Side-chain changes in an antibody Fv designed against 3-aminobutyryl-CoA ammonia lyase

The target is a bacterial 3-aminobutyryl-CoA ammonia lyase, or possibly one domain of it. Its site consists of loops and strands bearing both hydrophobic and charged side chains.

Target sequence: MKSLIRVRIGKNDANYGKNVVDSSKILKLFKDAATEILIKHDGDEGLFRSYDNIEFLAPVYAGDYIEVSGELISFGTTSRKMNFEARKVIQSASDISDSAGEVLLRPIVVCKATGTCVVPKDKQRK

Starting Fv: VH: EVQLVQSGAEVKKPGESLKISCKGSGYTLTSNFIGWVRQMPGKGLEWMGIINIDDSVTRYSPSFQGQVTISADKSITTAYLQWSSLKASDTAMYYCARRLQQAGLHYWGQGTLVTVSS VL: DIVMTQTPLSSPVTLGQPASISCRSSQSVLDKTGSTRLSWLQQRPGQPPRLLIYDVSERFSGVPDRFSGSGAGTDFTLKISRVEAEDVGVYYCMQNLNGTTTFGGGTKVEIK

Predicted complex (target, then binder):
């Protein structure tokens, strides 16, 4: 069970004066991917309970395109354990030409996480 | 497949002008940056400069600023390297290469041998 | 300009044995995206250069897994785990930070 979200990072998502994106934006996208998986698996939006691990591996800037993936890796009666990965797939290439962009030859992994969501038994519809 | 095809070998005398070409073909998903590299006989690689074929924005190595002209014709996906007055020391192999910010110079043309002798 | 210094200048290697090539940059080649803009090129005799490794350690498409790159800061290494006859040639490190490119002086790999 998988989820994929692609977004362009806006200037409103960046810290003032640096254009670097707040890490909370990436975690919101992980939660959105998790919610999609819970709807597919259980028919409910569920609750994001906890992260086991979060690794921020590279900065993200306004104008970047990020692909966020989620994957259900195990589940119990109410628990749903997932892996998440965020990758930059398009970035600015304005070092020579103003406003130029470039599709990355190899996506850059910017964040990885593992987390657990819950869906109460009375909310499971599948 | 991306390919870069350069114009043929040149034999010139000092003081003559020359314009050599690098034509891109094949599928392109990214910006069209072409760099020029000199390799003198038996020597290493020297970066001369770069051009974005799509907007003609150009950057030169300080060693080559004012020594050569880099230009492009977007309509035929072609970059050019030009001398107004060749010197014997310009005898070298000249490569063009496609540049990605992530990978650097990743696809190379076959080279154009320029020989300048009196 | 960022100066790239390669050692050794020549690396004679017995067929099937490893080779190791070092490259040092005069300053950091880390860009604002968190990528280290360091690549390795191979130039076989009579041929144009070709890309082997980019982003320090990423093999370009079609490059055999016997080629590997590593490094941090300003010190970088290209290794060939088992040298084959087709690996004869000159190897260059290359930096491409901030819209400029500079090359190392080259290392000739040859079979002894």
């Amino acid at each position: 069970m998988k989820s994929l979200i692609r977004v362009r990072i806006g200037k409103n998502d960046a810290n003032y004066g640096k254009n670097v994106v707040d890490s909370s934006k990436i975690l919101k996208l992980f939660k959105d991917a998790a919610t999609e998986i819970l709807i597919k698996h259980d028919g409910d939006e569920g609750l994001f309970r906890s992260y086991d691990n979060i690794e921020f591996l590279a900065p993200v800037y306004a104008g970047d395109y990020i692909e966020v993936s989620g994957e259900l890796i195990s589940f119990g009666t109410t628990s749903r354990k997932m892996n998440f990965e965020a990758r930059k797939v398009i970035q600015s290439a304005s070092d020579i030409s103003d406003s130029a962009g470039e599709v990355l030859l190899r996506p850059i992994v910017v964040c990885k996480a593992t987390g657990t969501c819950v869906v109460p038994k009375d909310k499971q519809r599948k | 497949e991306v390919q870069l095809v350069q114009s043929g070998a040149e034999v010139k005398k000092p003081g003559e002008s020359l314009k050599i070409s690098c034509k891109g073909s094949g599928y392109t998903l990214t910006s069209n940056f072409i760099g020029w590299v000199r390799q003198m006989p038996g020597k290493g690689l020297e970066w001369m400069g770069i051009i974005n074929i799509d907007d003609s924005v150009t950057r030169y190595s300080p060693s080559f600023q004012g020594q050569v002209t880099i230009s492009a014709d977007k309509s035929i996906t072609t970059a050019y390297l030009q001398w107004s007055s060749l010197k014997a020391s310009d005898t070298a192999m000249y490569y063009c290469a496609r540049r990605l910010q992530q990978a650097g110079l990743h696809y190379w043309g076959q080279g154009t041998l320029v020989t300048v002798s009196s | 300009d960022i100066v790239m210094t390669q050692t050794p200048l020549s690396s004679p290697v017995t067929l099937g044995q490893p080779a190791s090539i070092s490259c040092r940059s005069s300053q950091s080649v880390l860009d604002k995206t968190g990528s280290t803009r360091l690549s390795w090129l191979q130039q076989r005799p009579g041929q144009p250069p070709r890309l082997l490794i980019y982003d320090v350690s990423e093999r370009f498409s079609g490059v055999p897994d016997r080629f590997s790159g590593s490094g941090a800061g300003t010190d970088f290494t290209l290794k060939i785990s088992r040298v084959e006859a087709e690996d004869v040639g000159v190897y260059y490190c290359m930096q491409n930070l901030n819209g400029t490119t500079t090359f190392g002086g080259g290392t000739k790999v040859e079979i002894k």

All structures and binding effects here are computed, and none of the binders has been made or assayed. Heavy- and light-chain residues carry the prefixes H: and L:, and target residues have none. Numbering is sequential along each chain. Each candidate is made from and compared with the working design, the best so far, which begins as the starting Fv.

Candidate 1, H:Q101N/L:K32M, is predicted to weaken binding greatly. In the working design, H:Gln101 lies against Ala93 and hydrogen-bonds through its backbone to Glu102, while the L:Lys32 backbone bonds to Tyr61. The shorter asparagine may fall short of Ala93, but no reliable complex is obtained to show this.

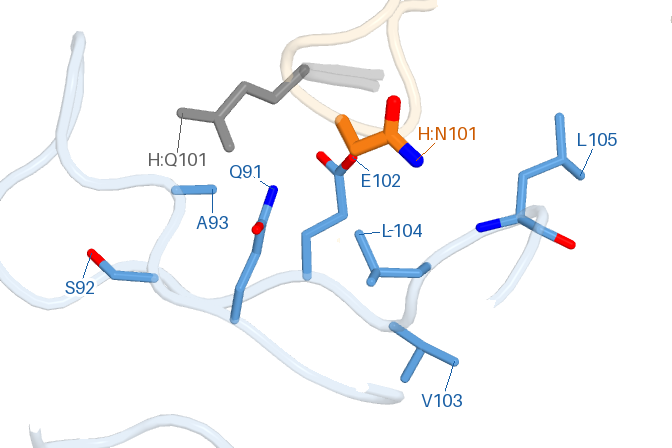
H:Q101N, laid onto the earlier pose near Ala93 and Glu102, with the old side chain gray, the new one orange and target residues blue. Throughout, dashed lines are the polar contacts of just the one model drawn; only those that persist from model to model count as bonds in the text.

Candidate 2, H:L100N/H:A103I, is computed to be highly unfavorable. H:Leu100 rests on Glu102 and Leu105, and H:Ala103 grazes Leu105. The variant has no dependable pose. Asparagine may remove useful hydrophobic surface, or isoleucine may crowd the loop.

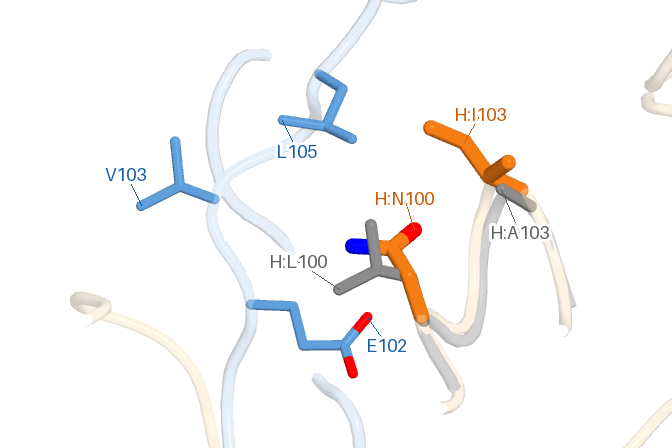
H:L100N/H:A103I with Glu102, Val103 and Leu105.

For candidate 3, H:L29W/H:L100R/L:G34T, a sharp reduction in affinity is expected. Larger side chains replace H:Leu29 and L:Gly34, which just reach Val103 and Pro59, respectively, and a charge replaces the leucine beside Leu105. The Fv cannot be placed with confidence, again consistent with a need for a nonpolar residue at H:100.

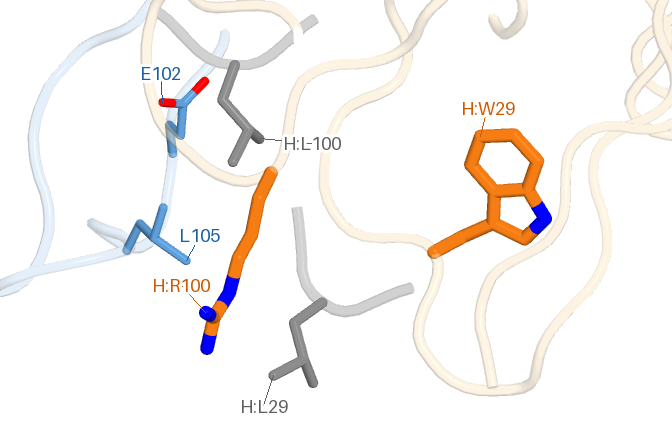
H:L29W/H:L100R, overlaid on the earlier pose, with Glu102 and Leu105.

Candidate 4, H:R99K/L:N98I, is computed to be strongly unfavorable. H:Arg99 forms a salt bridge with Asp95, which L:Asn98 lightly contacts. The variant's binding mode is uncertain. Lysine keeps the charge but may lack the reach of arginine, and isoleucine offers a carboxylate no polar partner.

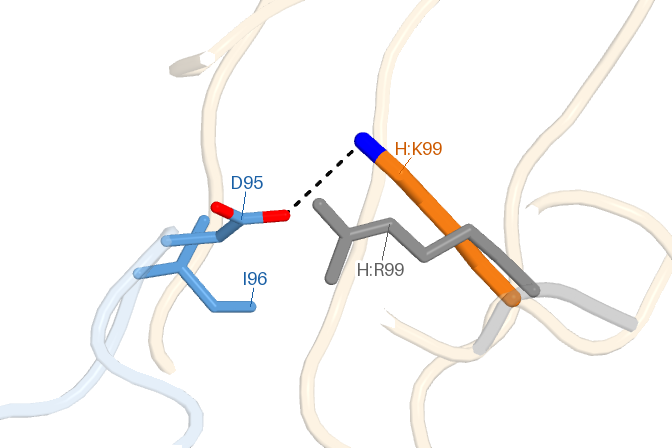
H:R99K with Asp95 and Ile96.

Candidate 5, H:Q101V/L:E58Y, is predicted to strengthen binding. H:Val101 keeps the Ala93 contact and the backbone bond, and now also packs against Glu102, perhaps because its compact, branched shape fits closely. L:Tyr58 stays against Arg106 without the glutamate's salt bridge, and L:Asp55 forms one instead. H:Leu29 also settles onto Val103. Both changes enter the working design.

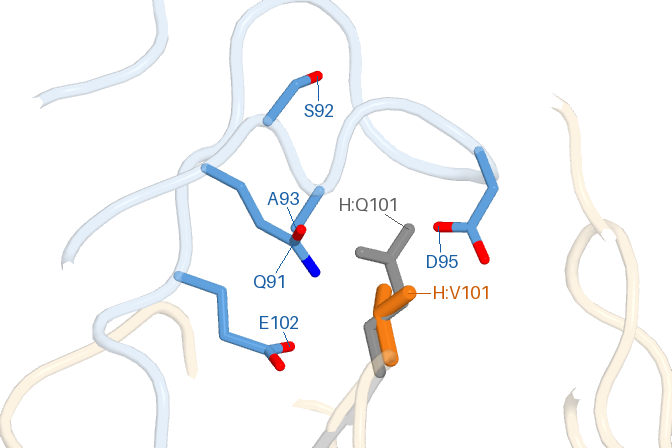
H:Q101V with Gln91, Ala93, Asp95 and Glu102.

Candidate 6, H:S31I/H:D55N, is expected to reduce affinity. H:Ser31 brushes Ala100 and Gly101, whereas isoleucine makes no lasting contact, and H:Leu29 loses its packing on Val103. H:Asn55 preserves the hydrogen bond to Ser97, and L:Lys32 gains packing on Tyr61. Bulk at H:31 may displace its loop.

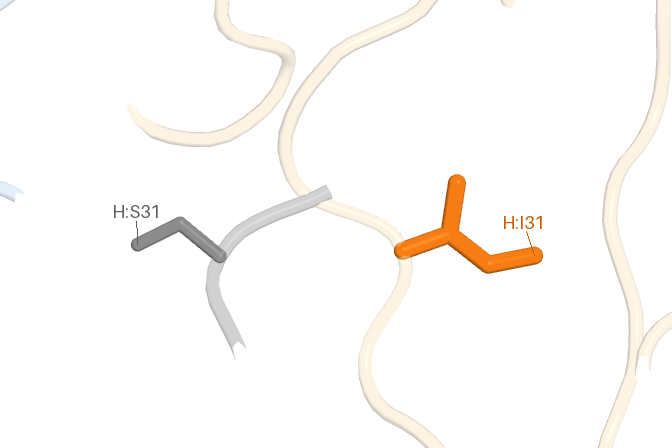
H:S31I, with the old binder laid onto the new pose and no target residue near enough to draw.

With candidate 7, H:N52Y/H:R99K, binding is predicted to weaken. H:Tyr52 covers Ser97 and Ala100 but gives up the asparagine's hydrogen bond to Ser97, and H:Phe33 no longer packs on that serine. H:Lys99 loses the Asp95 salt bridge. The new aromatic surface apparently cannot repay these losses.

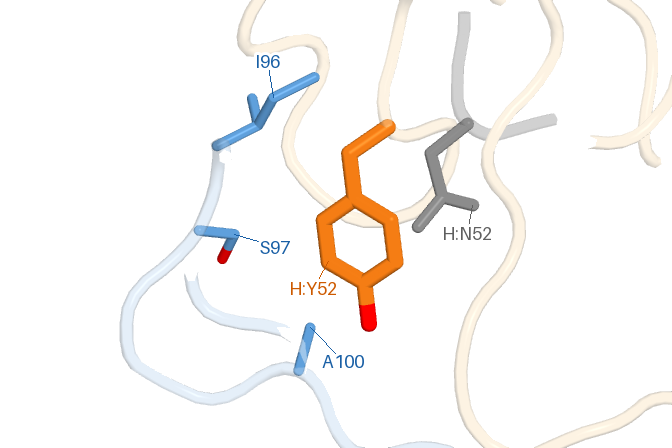
H:N52Y with Ile96, Ser97 and Ala100.

Candidate 8, H:D55S/L:R37N/L:Y54E, is computed to be very unfavorable. Beforehand, H:Asp55 hydrogen-bonds to Ser97, L:Arg37 skims Gln91 and L:Tyr54 leans on Arg106. No trustworthy complex emerges, so the cause remains unresolved.

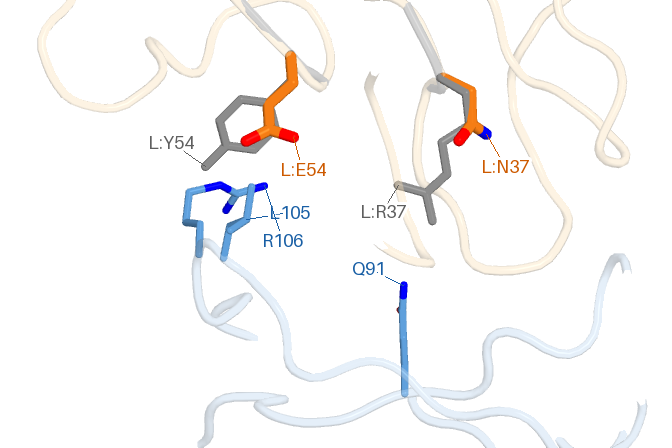
L:R37N/L:Y54E, superimposed on the earlier pose, with Gln91, Leu105 and Arg106.

Candidate 9, H:T30S/L:G34R, is expected to enhance affinity. H:Ser30 retains the threonine's contact with Glu102 and adds a hydrogen bond to the Val103 backbone, possibly because the hydroxyl turns more freely without a neighboring methyl. L:Arg34 lies along Pro59, which glycine scarcely reaches, and L:Lys32 packs against Tyr61. Both changes are carried forward.

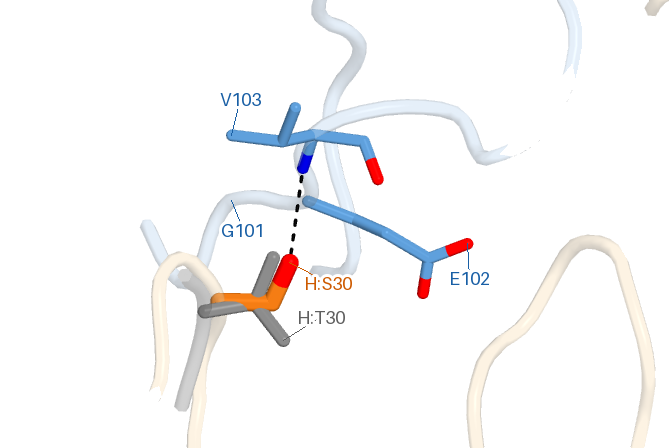
H:T30S with Gly101, Glu102 and Val103.

For candidate 10, H:S31G/L:R34K/L:Y54T, much weaker binding is predicted. Glycine loses the hydrogen bonds between H:Ser31 and the Gly101 backbone, and threonine loses the contact of L:Tyr54 with Leu105. H:Phe33 leaves Ala100, although H:Arg59 gains packing on Ile96. Since L:Lys34 still meets Pro59, the other two changes seem the likelier causes.

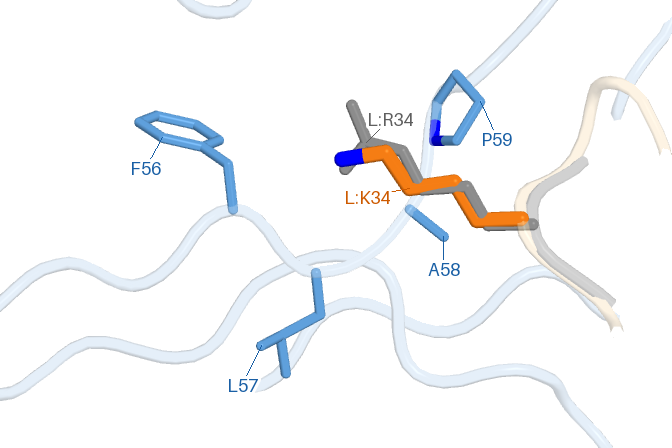
L:R34K with Phe56, Leu57, Ala58 and Pro59.

Candidate 11, H:V101S/L:Y58D, is expected to reduce affinity substantially. H:Ser101 exchanges packing on Ala93 for a hydrogen bond to Gln91, and L:Asp58 exchanges packing on Arg106 for a salt bridge. The main-chain bond from H:Ser31 to Gly101 disappears, as does packing by H:Phe33 on Ser97 and H:Ile50 on Ile96. Close packing may matter more than polar bonds at the changed positions.

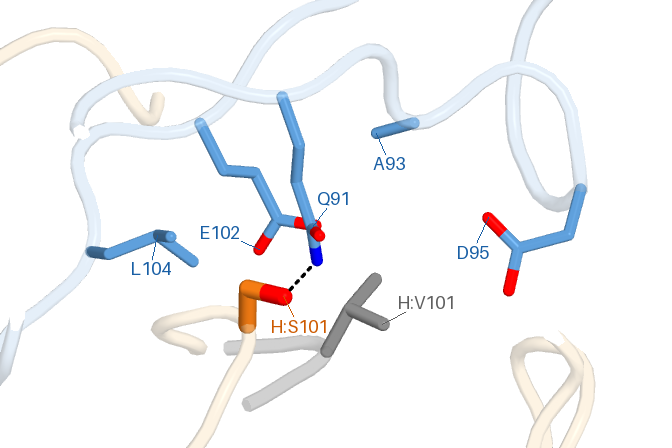
H:V101S with Gln91, Ala93 and Glu102.

Candidate 12, H:T58I/H:H106P/L:T33D, is computed to be favorable. L:Thr33 makes only glancing contacts, whereas L:Asp33 forms a salt bridge with Lys88. Next to it, L:Arg34 gains a hydrogen bond to the Leu57 backbone, and H:Gln102 adds packing on Arg106. Neither changed heavy-chain position contacts the target steadily before or after. The charge pair is the simplest explanation, though indirect effects cannot be excluded. All three changes are retained.

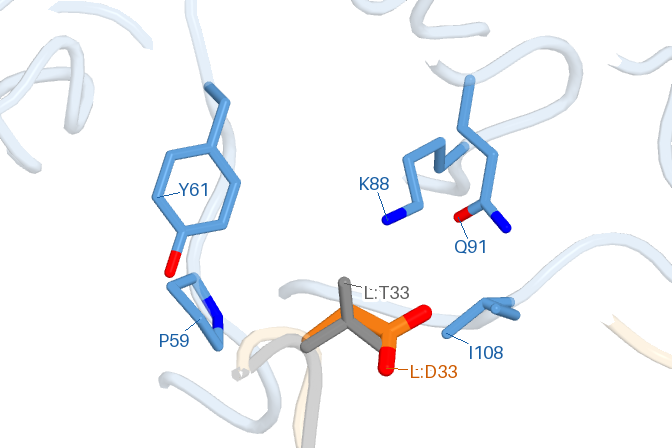
L:T33D with Pro59, Tyr61, Lys88 and Gln91.

Candidate 13, H:R59Y/L:Y58R, is predicted to weaken binding. H:Tyr59 loses a marginal contact with Ile96. L:Arg58 packs on Arg106 as tyrosine does, but brings two positive charges together, and the salt bridge from L:Asp55 is lost. Repulsion probably contributes.

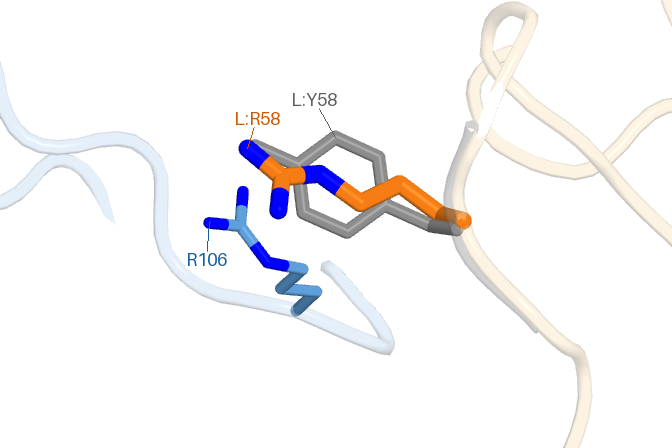
L:Y58R with Arg106.

In candidate 14, H:R99H/H:Q102K/L:Y54E, affinity is expected to fall steeply. The shorter H:His99 loses the Asp95 salt bridge. H:Lys102 keeps its contacts with Glu102 and Leu104 and reaches Ile108, but lacks the glutamine's hydrogen bonds to the Leu105 and Arg106 backbone. The bonds from L:Asp33 to Lys88 and L:Arg34 to Leu57 also break. L:Glu54, replacing a loosely engaged tyrosine, pairs with Arg106, and H:Pro106 meets Leu105, but these gains evidently do not compensate.

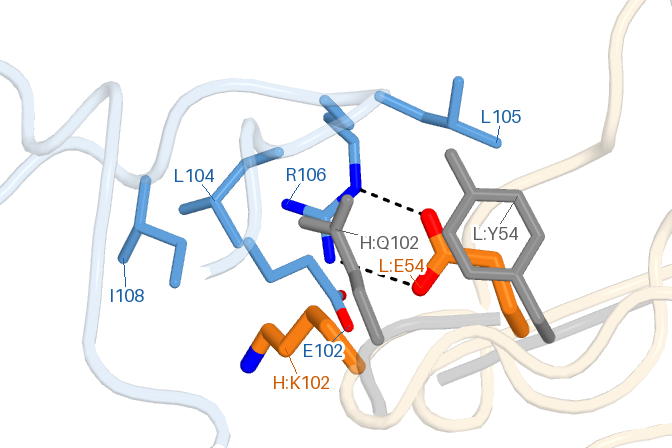
H:Q102K/L:Y54E with Glu102, Leu104, Leu105, Arg106 and Ile108.

Candidate 15, L:Y58F/L:G99Y, is computed to be markedly unfavorable. L:Phe58 maintains the packing on Arg106. L:Tyr99 replaces the glycine's backbone bond to Asp95 with another hydrogen bond and contacts Ile96. H:Val101 gains packing on Glu102, but H:Ser30 loses it, and H:Phe33 parts from Ser97 and Ala100. The added ring may shift the heavy chain, although the missing hydroxyl at L:58 could also matter.

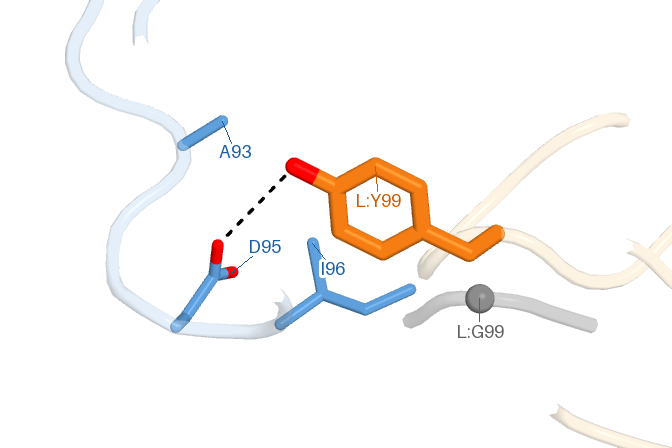
L:G99Y with Ala93, Asp95 and Ile96.

The best design overall is candidate 12, which carries H:T30S/H:T58I/H:Q101V/H:H106P and L:T33D/L:G34R/L:E58Y. Its interface is modelled with confidence, and it is predicted to bind far more strongly than the starting Fv.

Final Fv: VH: EVQLVQSGAEVKKPGESLKISCKGSGYTLSSNFIGWVRQMPGKGLEWMGIINIDDSVIRYSPSFQGQVTISADKSITTAYLQWSSLKASDTAMYYCARRLVQAGLPYWGQGTLVTVSS VL: DIVMTQTPLSSPVTLGQPASISCRSSQSVLDKDRSTRLSWLQQRPGQPPRLLIYDVSYRFSGVPDRFSGSGAGTDFTLKISRVEAEDVGVYYCMQNLNGTTTFGGGTKVEIK

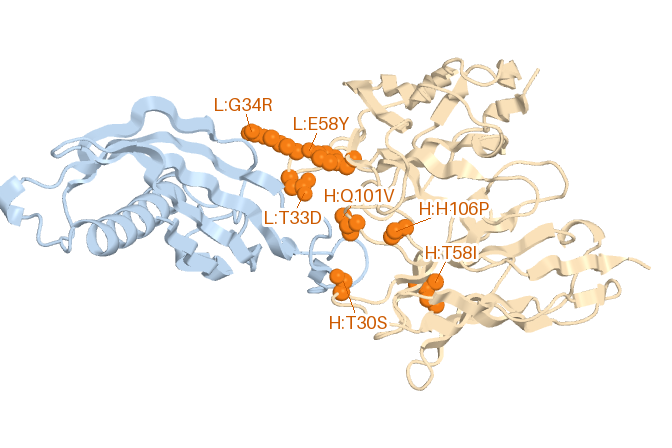
The final complex, with the target pale blue, the binder pale orange and side chains that differ from the start as orange spheres.

Because every candidate combines changes, preferences at single positions are inferences. The predictions favor an interface centered on the third heavy-chain loop, with arginine at H:99 for Asp95, nonpolar residues at H:100 and H:101 for Leu105 and Ala93, and glutamine at H:102 for the backbone of Leu105 and Arg106. Serines at H:30 and H:31 suit the backbone around Glu102. H:Phe33, H:Ile50 and H:Val57 provide hydrophobic cover for Ile96, while H:Asn52 and H:Asp55 hydrogen-bond to Ser97.

On the light chain, the predictions favor aspartates at L:33 and L:55 for Lys88 and Arg106, arginine at L:34 along Pro59, and tyrosine at L:58 against Arg106. They disfavor bulk at H:31, H:52 and L:99, positive charge at L:58, replacement of L:Tyr54, and new polar contacts gained at the expense of existing packing or backbone hydrogen bonds.